Researcher: The target is a BrnT family toxin from Acetobacteraceae: MIQPVPLRDYSVFTDEGLFSAYYIAYTIRMRYDWDDTKRAANIAKHGVDFTAAEDFEWDVALVIASHSATEPRLVGIAPIRRRLHVLVYSIETRIVRIISLRKANRREAKLYEAQT

The starting antibody Fv, numbered sequentially along each chain, is: VH: QVQLVQSGAEVKKPGASVKVSCKASGYTPTVINIHWVRQAPGQGLEWMGEIDLENGVTNYNEKFNTRVTMTRDTSTSTVYMELSSLRSEDTAVYYCVLQNDESDDDYFEYWGQGTTVTVSS VL: DIQLTQSPSFLSASVGDRVTITCSASTSVDDLEWYQQKPGKAPKLLIYTASKLASGVPSRFSGSGSGTEFTLTISSLQPEDFATYYCHQLFGYRSTFGQGTKLEIK

Here is the predicted structure of the unmutated complex.
């Protein structure tokens, strides 16, 4: 399987409050893909276009893997234009496939602040 | 107006699996996290894990991590919790619970009616 | 994991009494809830965010505390308050209930 978005090395999820993190410091341009129907639904539901992911601040992102989704999924929490967002995605062949993108809620913001 | 309706009671033998469903309705269609909480007879509440109904992201209590699987069907607004390799100590009432999303406060406001699972020879 | 320890585990009191139940967290929390559960029923939210009263909950219930120590108070105990009470916290990707406090009316 083709590995990862460059800031993705490890699941940051542990039983002790998501302490485990590992990252590689380098710069790479992200390539994004998505389902256009999901893009339209995401705008209608969350008021956020998937194109906003181009401004997602990967270098300060908290990345979490899902335990047992039917499809493997990653959750990234990072600012887009000074506002925390949650990006749910999968990685295929060096492409970030966007599943959903929305502003972070209070629980997620508190988690981000505690980890960064 | 929010309702969580669970599937009916189950009787299982040790070593079997059980799959409990929870259908959600009347909620605001934003971020929806459904949690599963169980209660053995005469015992306290035990959190098992959660699933995001929209995107399927799961998070399990380590105690159940090897035996629990949570899935969802967005077209029917239904989540499922499957517990495998059942033991007699898995006899409990299983609740699905909707985490409140609308006020930025994180609490369990809406509970399903509970599903009794009995594991006996 | 954050552990929540309730005290007392069991309490017997008379109608009209002021009742206090405590919840101690193993580390600091700020989004603590209190739930009431009557036999055969799902839990019902009483207090959220440590001190906010949930809709439809009688004003004799109150919550206080911060950091690691939290209190649920019933200012004048009523017969319908016979139940088990749980504290609960949700932080990040972990949720924890206290072991519960069973309240009996004398």

What is the site like?

Modeller: It is rich in basic side chains, including K45, R73, R102 and a helix bearing R106, R107 and K110. I64, V75, V88 and L111 offer nonpolar surface. None of these binders has been made or assayed; structures and outcomes alike are computed.

Researcher: In CDR-H2, VH T58 hydrogen-bonds to target S66, H67 and S68. Does T58→K bind more or less avidly?

Modeller: More avidly, by prediction, so it becomes the parent. K58 loses the S68 bond but keeps backbone bonds to S66 and H67. Its longer side chain lies against H67, which may explain the gain.

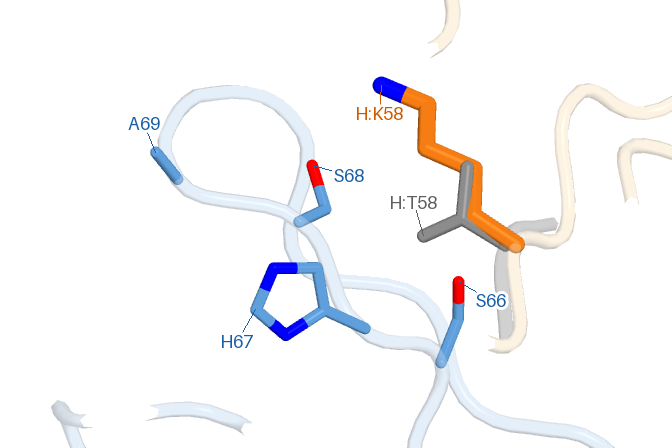
VH T58→K beside target S66, H67 and S68, with the old side chain gray, the new orange and target residues blue. In every panel, a dashed line is a polar contact in that particular model; the discussion ignores those that don't recur across predictions.

Researcher: VH N33, in CDR-H1, grazes target R107, and VH G56 grazes S66 and R73. Is N33→T/G56→D a weaker binder?

Modeller: It is predicted to be about equivalent, so the parent stays. T33 has no stable contact and D56 remains marginal, although VH N55 gains a hydrogen bond to target S100.

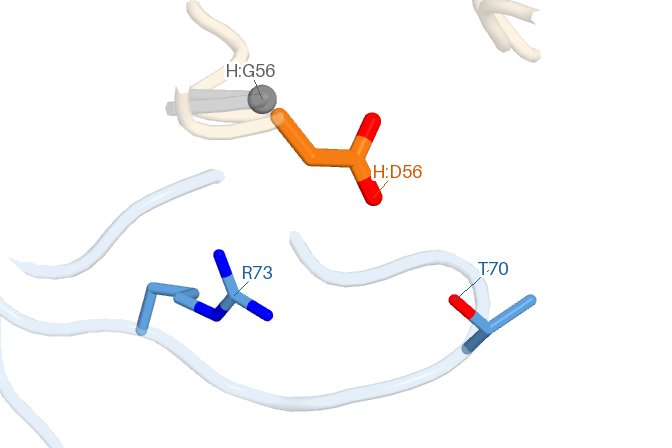
VH G56→D with target T70 and R73.

Researcher: VH D52 has no lasting contact, while VH E54 forms a salt bridge with target K45 and a hydrogen bond with H46. How does affinity change with VH N33→T/D52→F/E54→D?

Modeller: Predicted affinity falls sharply. No reliable binding arrangement emerges, so contacts cannot identify the cause.

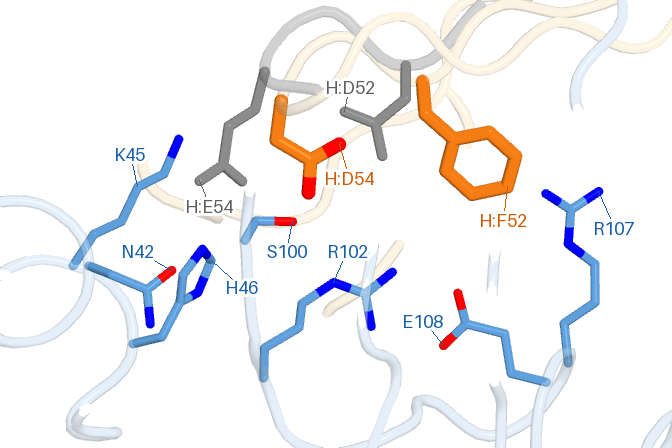
VH D52→F/E54→D overlaid on the parent's pose, near target K45, H46, R102 and R107.

Researcher: Now VH D52→F/E54→D comes with VL V29→I, at a CDR-L1 position without regular target contact. More or less avid?

Modeller: Far less, the prediction says, again without a dependable pose. The shared VH pair may be poorly tolerated in this parent, but neither substitution is isolated.

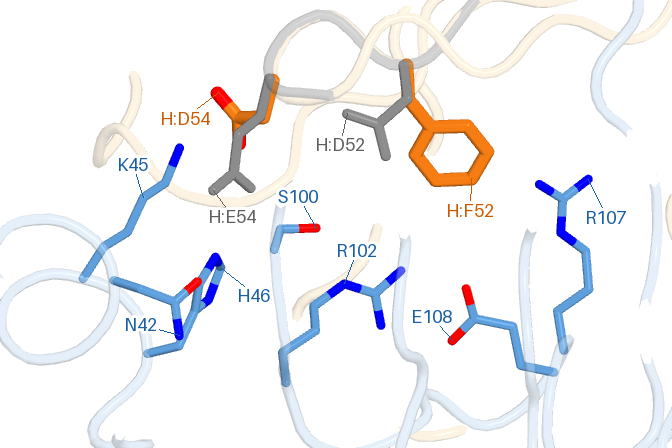
VH D52→F/E54→D superimposed on the parent's pose, near target K45, H46, R102 and R107.

Researcher: Does VH D52→F/G56→D, replacing the idle aspartate and the glycine near target R73, weaken binding?

Modeller: It strengthens predicted binding, and this is the new parent. F52 only brushes target R102 and R107, and D56 stays peripheral. Elsewhere, VH N55 bonds to S100 and VL Y93 gains contacts with V75 and E108, while VH E54 loses K45. The benefit may come from the interface resettling.

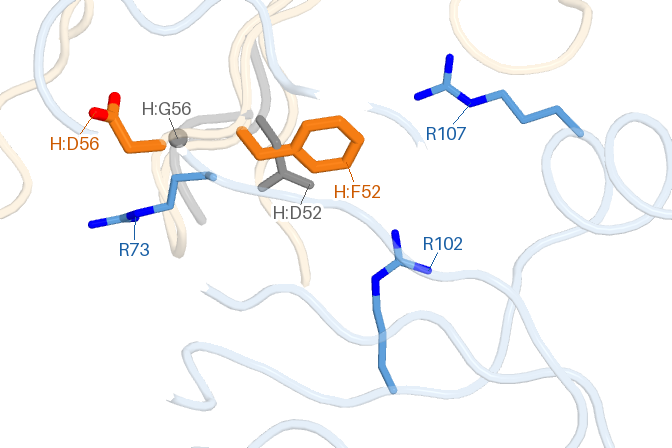
VH D52→F/G56→D with target R73, R102 and R107.

Researcher: VL D30 rests against target K110, and VL D31 pairs with R106 and K110. What happens with VL D30→S/D31→E plus VH F52→Y, beside R107?

Modeller: Predicted affinity falls. Y52 hydrogen-bonds to R107, but S30 hardly reaches K110 and E31 pairs with K110 alone. VL Y93 also loses E108 and L111. These losses probably outweigh the new bond.

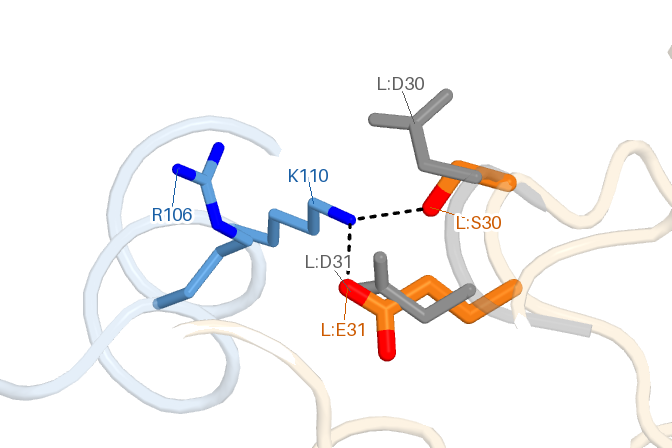
VL D30→S/D31→E with target R106 and K110.

Researcher: In CDR-H3, VH D104 skims target R106. VL D30 meets K110, and VL Y93, in CDR-L3, contacts I64, V75, E108 and L111. Is VH D104→S with VL D30→N/Y93→E more or less avid?

Modeller: Much less in the prediction, with no trustworthy pose. Putting a carboxylate among nonpolar residues and near E108 is a plausible cause, though the other substitutions could contribute.

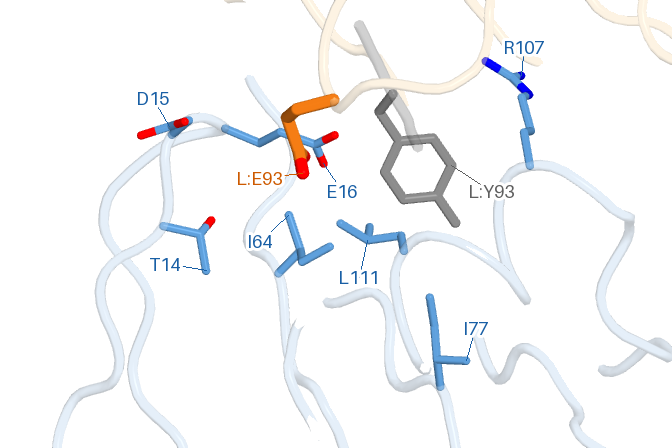
VL Y93→E overlaid on the parent's pose, near target I64, I77, R107 and L111.

Researcher: VL A50, in CDR-L2, makes no sustained target contact. Does A50→V weaken binding?

Modeller: Predicted binding is about the same, and the parent is kept. V50 also stays clear of the target. A salt bridge from VH D105 to R106 appears without evident benefit.

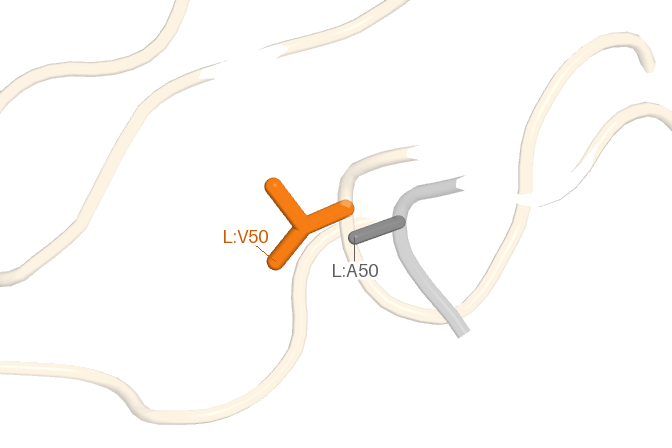
VL A50→V, with no target residue close enough to draw.

Researcher: VH D106 lies against target R107 and bonds to its backbone. VL D30 touches K110, and VL F91 covers K110, L111 and A114. Describe the effect of VH D106→T with VL D30→H/F91→Y.

Modeller: Predicted affinity drops. T106 and H30 scarcely reach their partners, and Y91 retains only L111. Thinner packing and less negative charge beside the basic helix probably both matter, even with VH D105 pairing with R106.

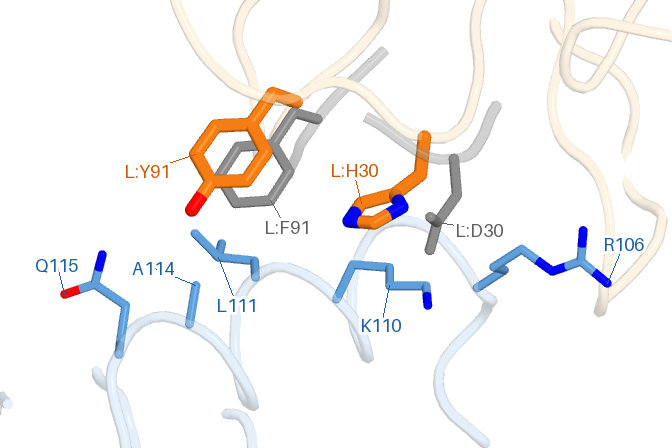
VL D30→H/F91→Y with target R106, K110, L111 and A114.

Researcher: VH N33 still grazes target R107, VH E54 contacts H46, and VL A50 stands apart. Does VH N33→T/E54→D with VL A50→V bind more or less avidly?

Modeller: Far more avidly, as modelled, making it the parent. T33 hydrogen-bonds to R107. The shorter D54 forms a salt bridge with R102, rests on H46 and bonds to K45 through backbone. VH D56, D101 and D106 gain salt bridges to R73, R107 and R106 respectively, although VH N55 loses its bonds to R73 and S100.

Better charge pairing is the likely reason, but no single substitution can take the credit. F52 and D54 fared badly together in candidates lacking VH D56 and VL V50, so context appears to matter.

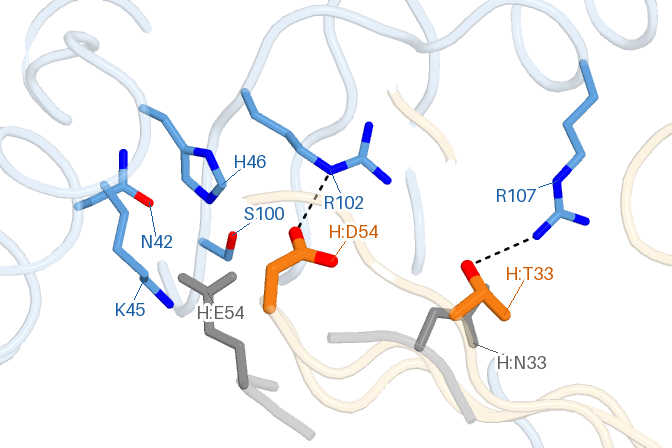
VH N33→T/E54→D with target K45, H46, R102 and R107.

Researcher: VH D101 now bonds to target N105 and pairs with R107, while VL D31 pairs with R106 and K110. Is VH D101→P with VL D31→G weaker?

Modeller: Yes, predicted to be much weaker. Neither replacement holds a target contact, and VH T33 loses R107. Removing the carboxylates probably leaves the basic helix poorly anchored, and proline may also distort the loop.

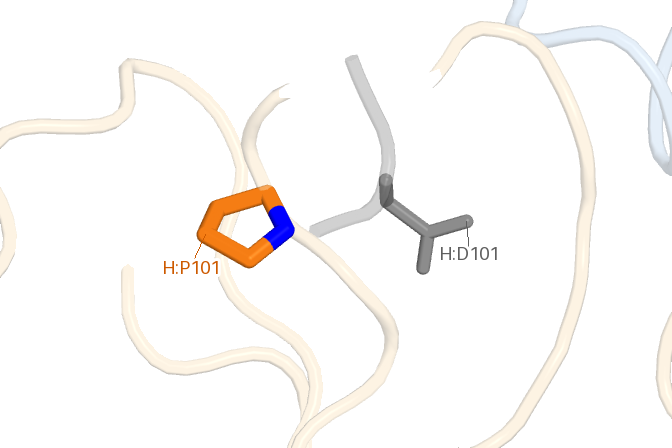
VH D101→P with the parent overlaid on the new pose and no target residue near enough to draw.

Researcher: VH D54 engages target K45, H46 and R102, whereas VH D105 only skims R106. How does D54→S/D105→E change affinity?

Modeller: Predicted affinity falls steeply. E105 stays marginal, while S54 makes only glancing contacts. Losing the charge that paired with R102 seems the likelier cause.

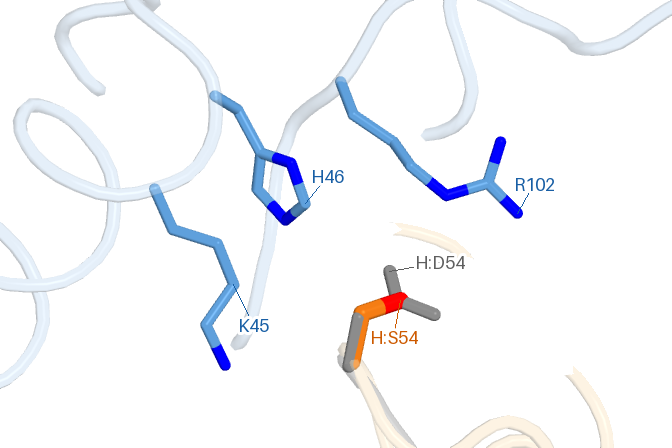
VH D54→S with target K45, H46 and R102.

Researcher: VL G92 bonds through backbone to target R107, and VL D31 pairs with R106 and K110. Is VL D31→N/G92→R more or less avid?

Modeller: Far less, by prediction. Neutral N31 loses the salt bridges. R92 lies against L111 and A114 without the R107 bond, while VL F91 loses L111 and VH T33 loses R107. Added bulk and a more positive charge probably suit this helix poorly.

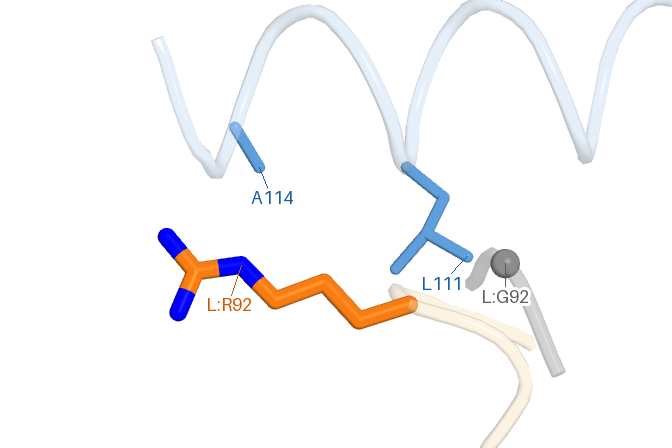
VL G92→R near target L111 and A114, with the parent overlaid on the new pose.

Researcher: Does VH D101→Q alone, at the residue holding target N105 and R107, weaken binding?

Modeller: Yes, the computed binding is weaker. Q101 hydrogen-bonds to both but cannot form a salt bridge, and VH T33 and D106 lose contacts with R107. This suggests that aspartate's charge, and perhaps its shorter reach, matters here.

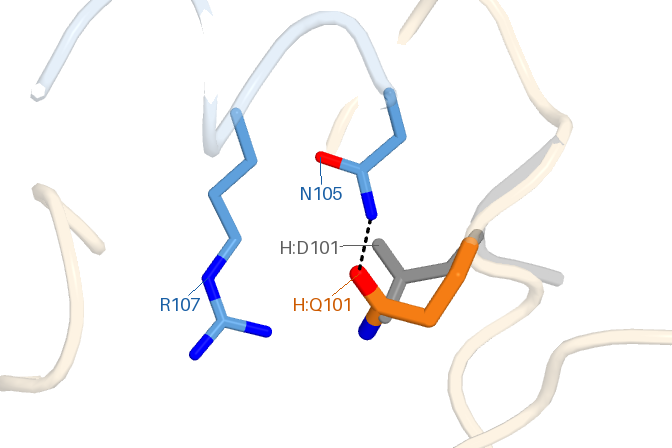
VH D101→Q with target N105 and R107.

Researcher: VH D104 has a backbone bond to target R106, and VL F91 sits against K110 and L111. What does VH D104→Y with VL F91→L do?

Modeller: Predicted affinity declines, despite added hydrogen bonds elsewhere. Y104 keeps the backbone bond, but L91 loses L111. The smaller side chain may cover the helix less well, and the lost charge at VH 104 could also count.

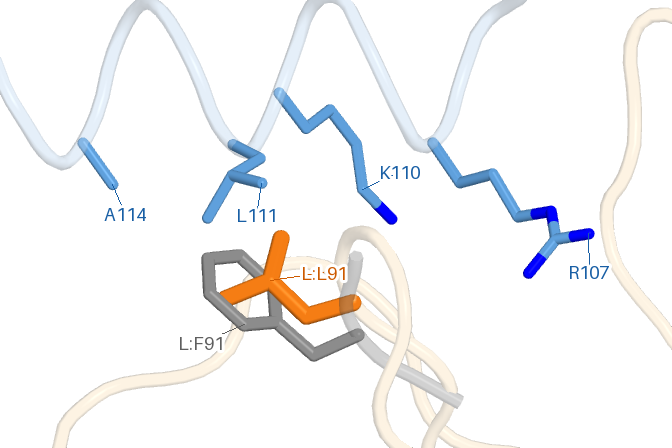
VL F91→L with target R107, K110, L111 and A114.

Researcher: VL D30 forms a salt bridge with target K110. VL Y93 nestles against I64 and L111 and hydrogen-bonds to E108. Is D30→G/Y93→E more or less avid?

Modeller: Far less is the prediction, and no convincing pose results. Glutamate again seems ill suited to the tyrosine's surroundings, but both candidates carrying it also remove D30, so the effects cannot be separated.

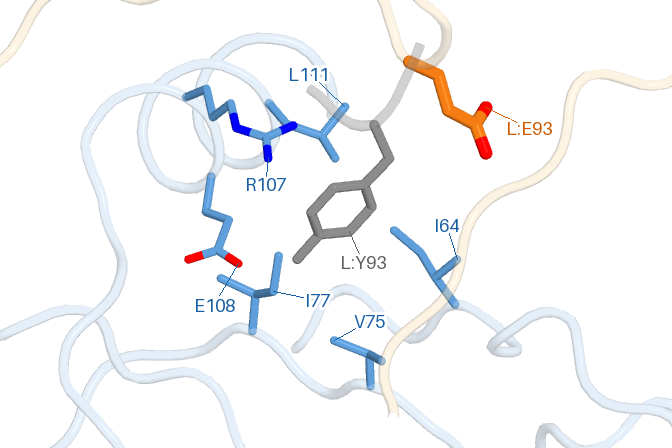
VL Y93→E overlaid on the parent's pose, near target I64, V75, E108 and L111.

Researcher: Which design is best overall?

Modeller: The one carrying VH N33→T/D52→F/E54→D/G56→D/T58→K and VL A50→V. It has a confidently modelled interface and is predicted to bind far better than the start: VH: QVQLVQSGAEVKKPGASVKVSCKASGYTPTVITIHWVRQAPGQGLEWMGEIFLDNDVKNYNEKFNTRVTMTRDTSTSTVYMELSSLRSEDTAVYYCVLQNDESDDDYFEYWGQGTTVTVSS VL: DIQLTQSPSFLSASVGDRVTITCSASTSVDDLEWYQQKPGKAPKLLIYTVSKLASGVPSRFSGSGSGTEFTLTISSLQPEDFATYYCHQLFGYRSTFGQGTKLEIK

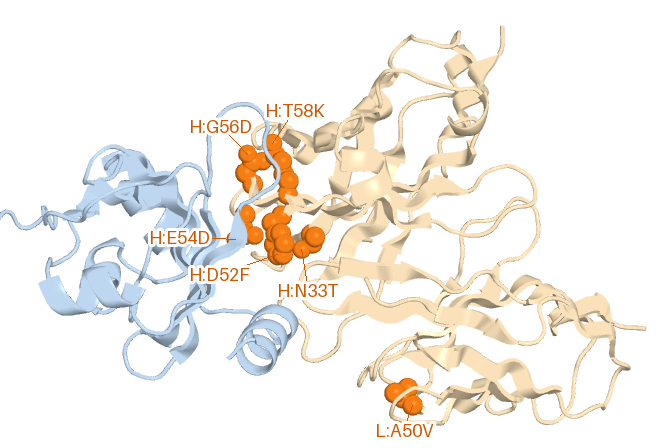
The final complex, with the target pale blue, the binder pale orange and side chains differing from the start as orange spheres.

Researcher: What does this target want from a binder?

Modeller: The predictions favor aspartates facing its basic residues: VH D54 at R102, D56 at R73, D101 at R107 and D106 at R106, with VL D30 and D31 at K110 and D31 also at R106. Target R107 is a hub, further held by VH E50, the hydroxyl of VH T33, and VL L90 and G92.

They also favor packing around those charges: VH N55 and V57 on target V88, VH K58 and Y60 on H67, and the aromatic VL F91 and Y93 on L111, with Y93 reaching I64 and E108.

They discourage neutralizing the paired aspartates, putting a bulky cation at VL 92, or replacing those VL aromatics, especially Y93 with an acid. Most of this evidence comes from combined substitutions, and the same substitution can fare very differently in another parent.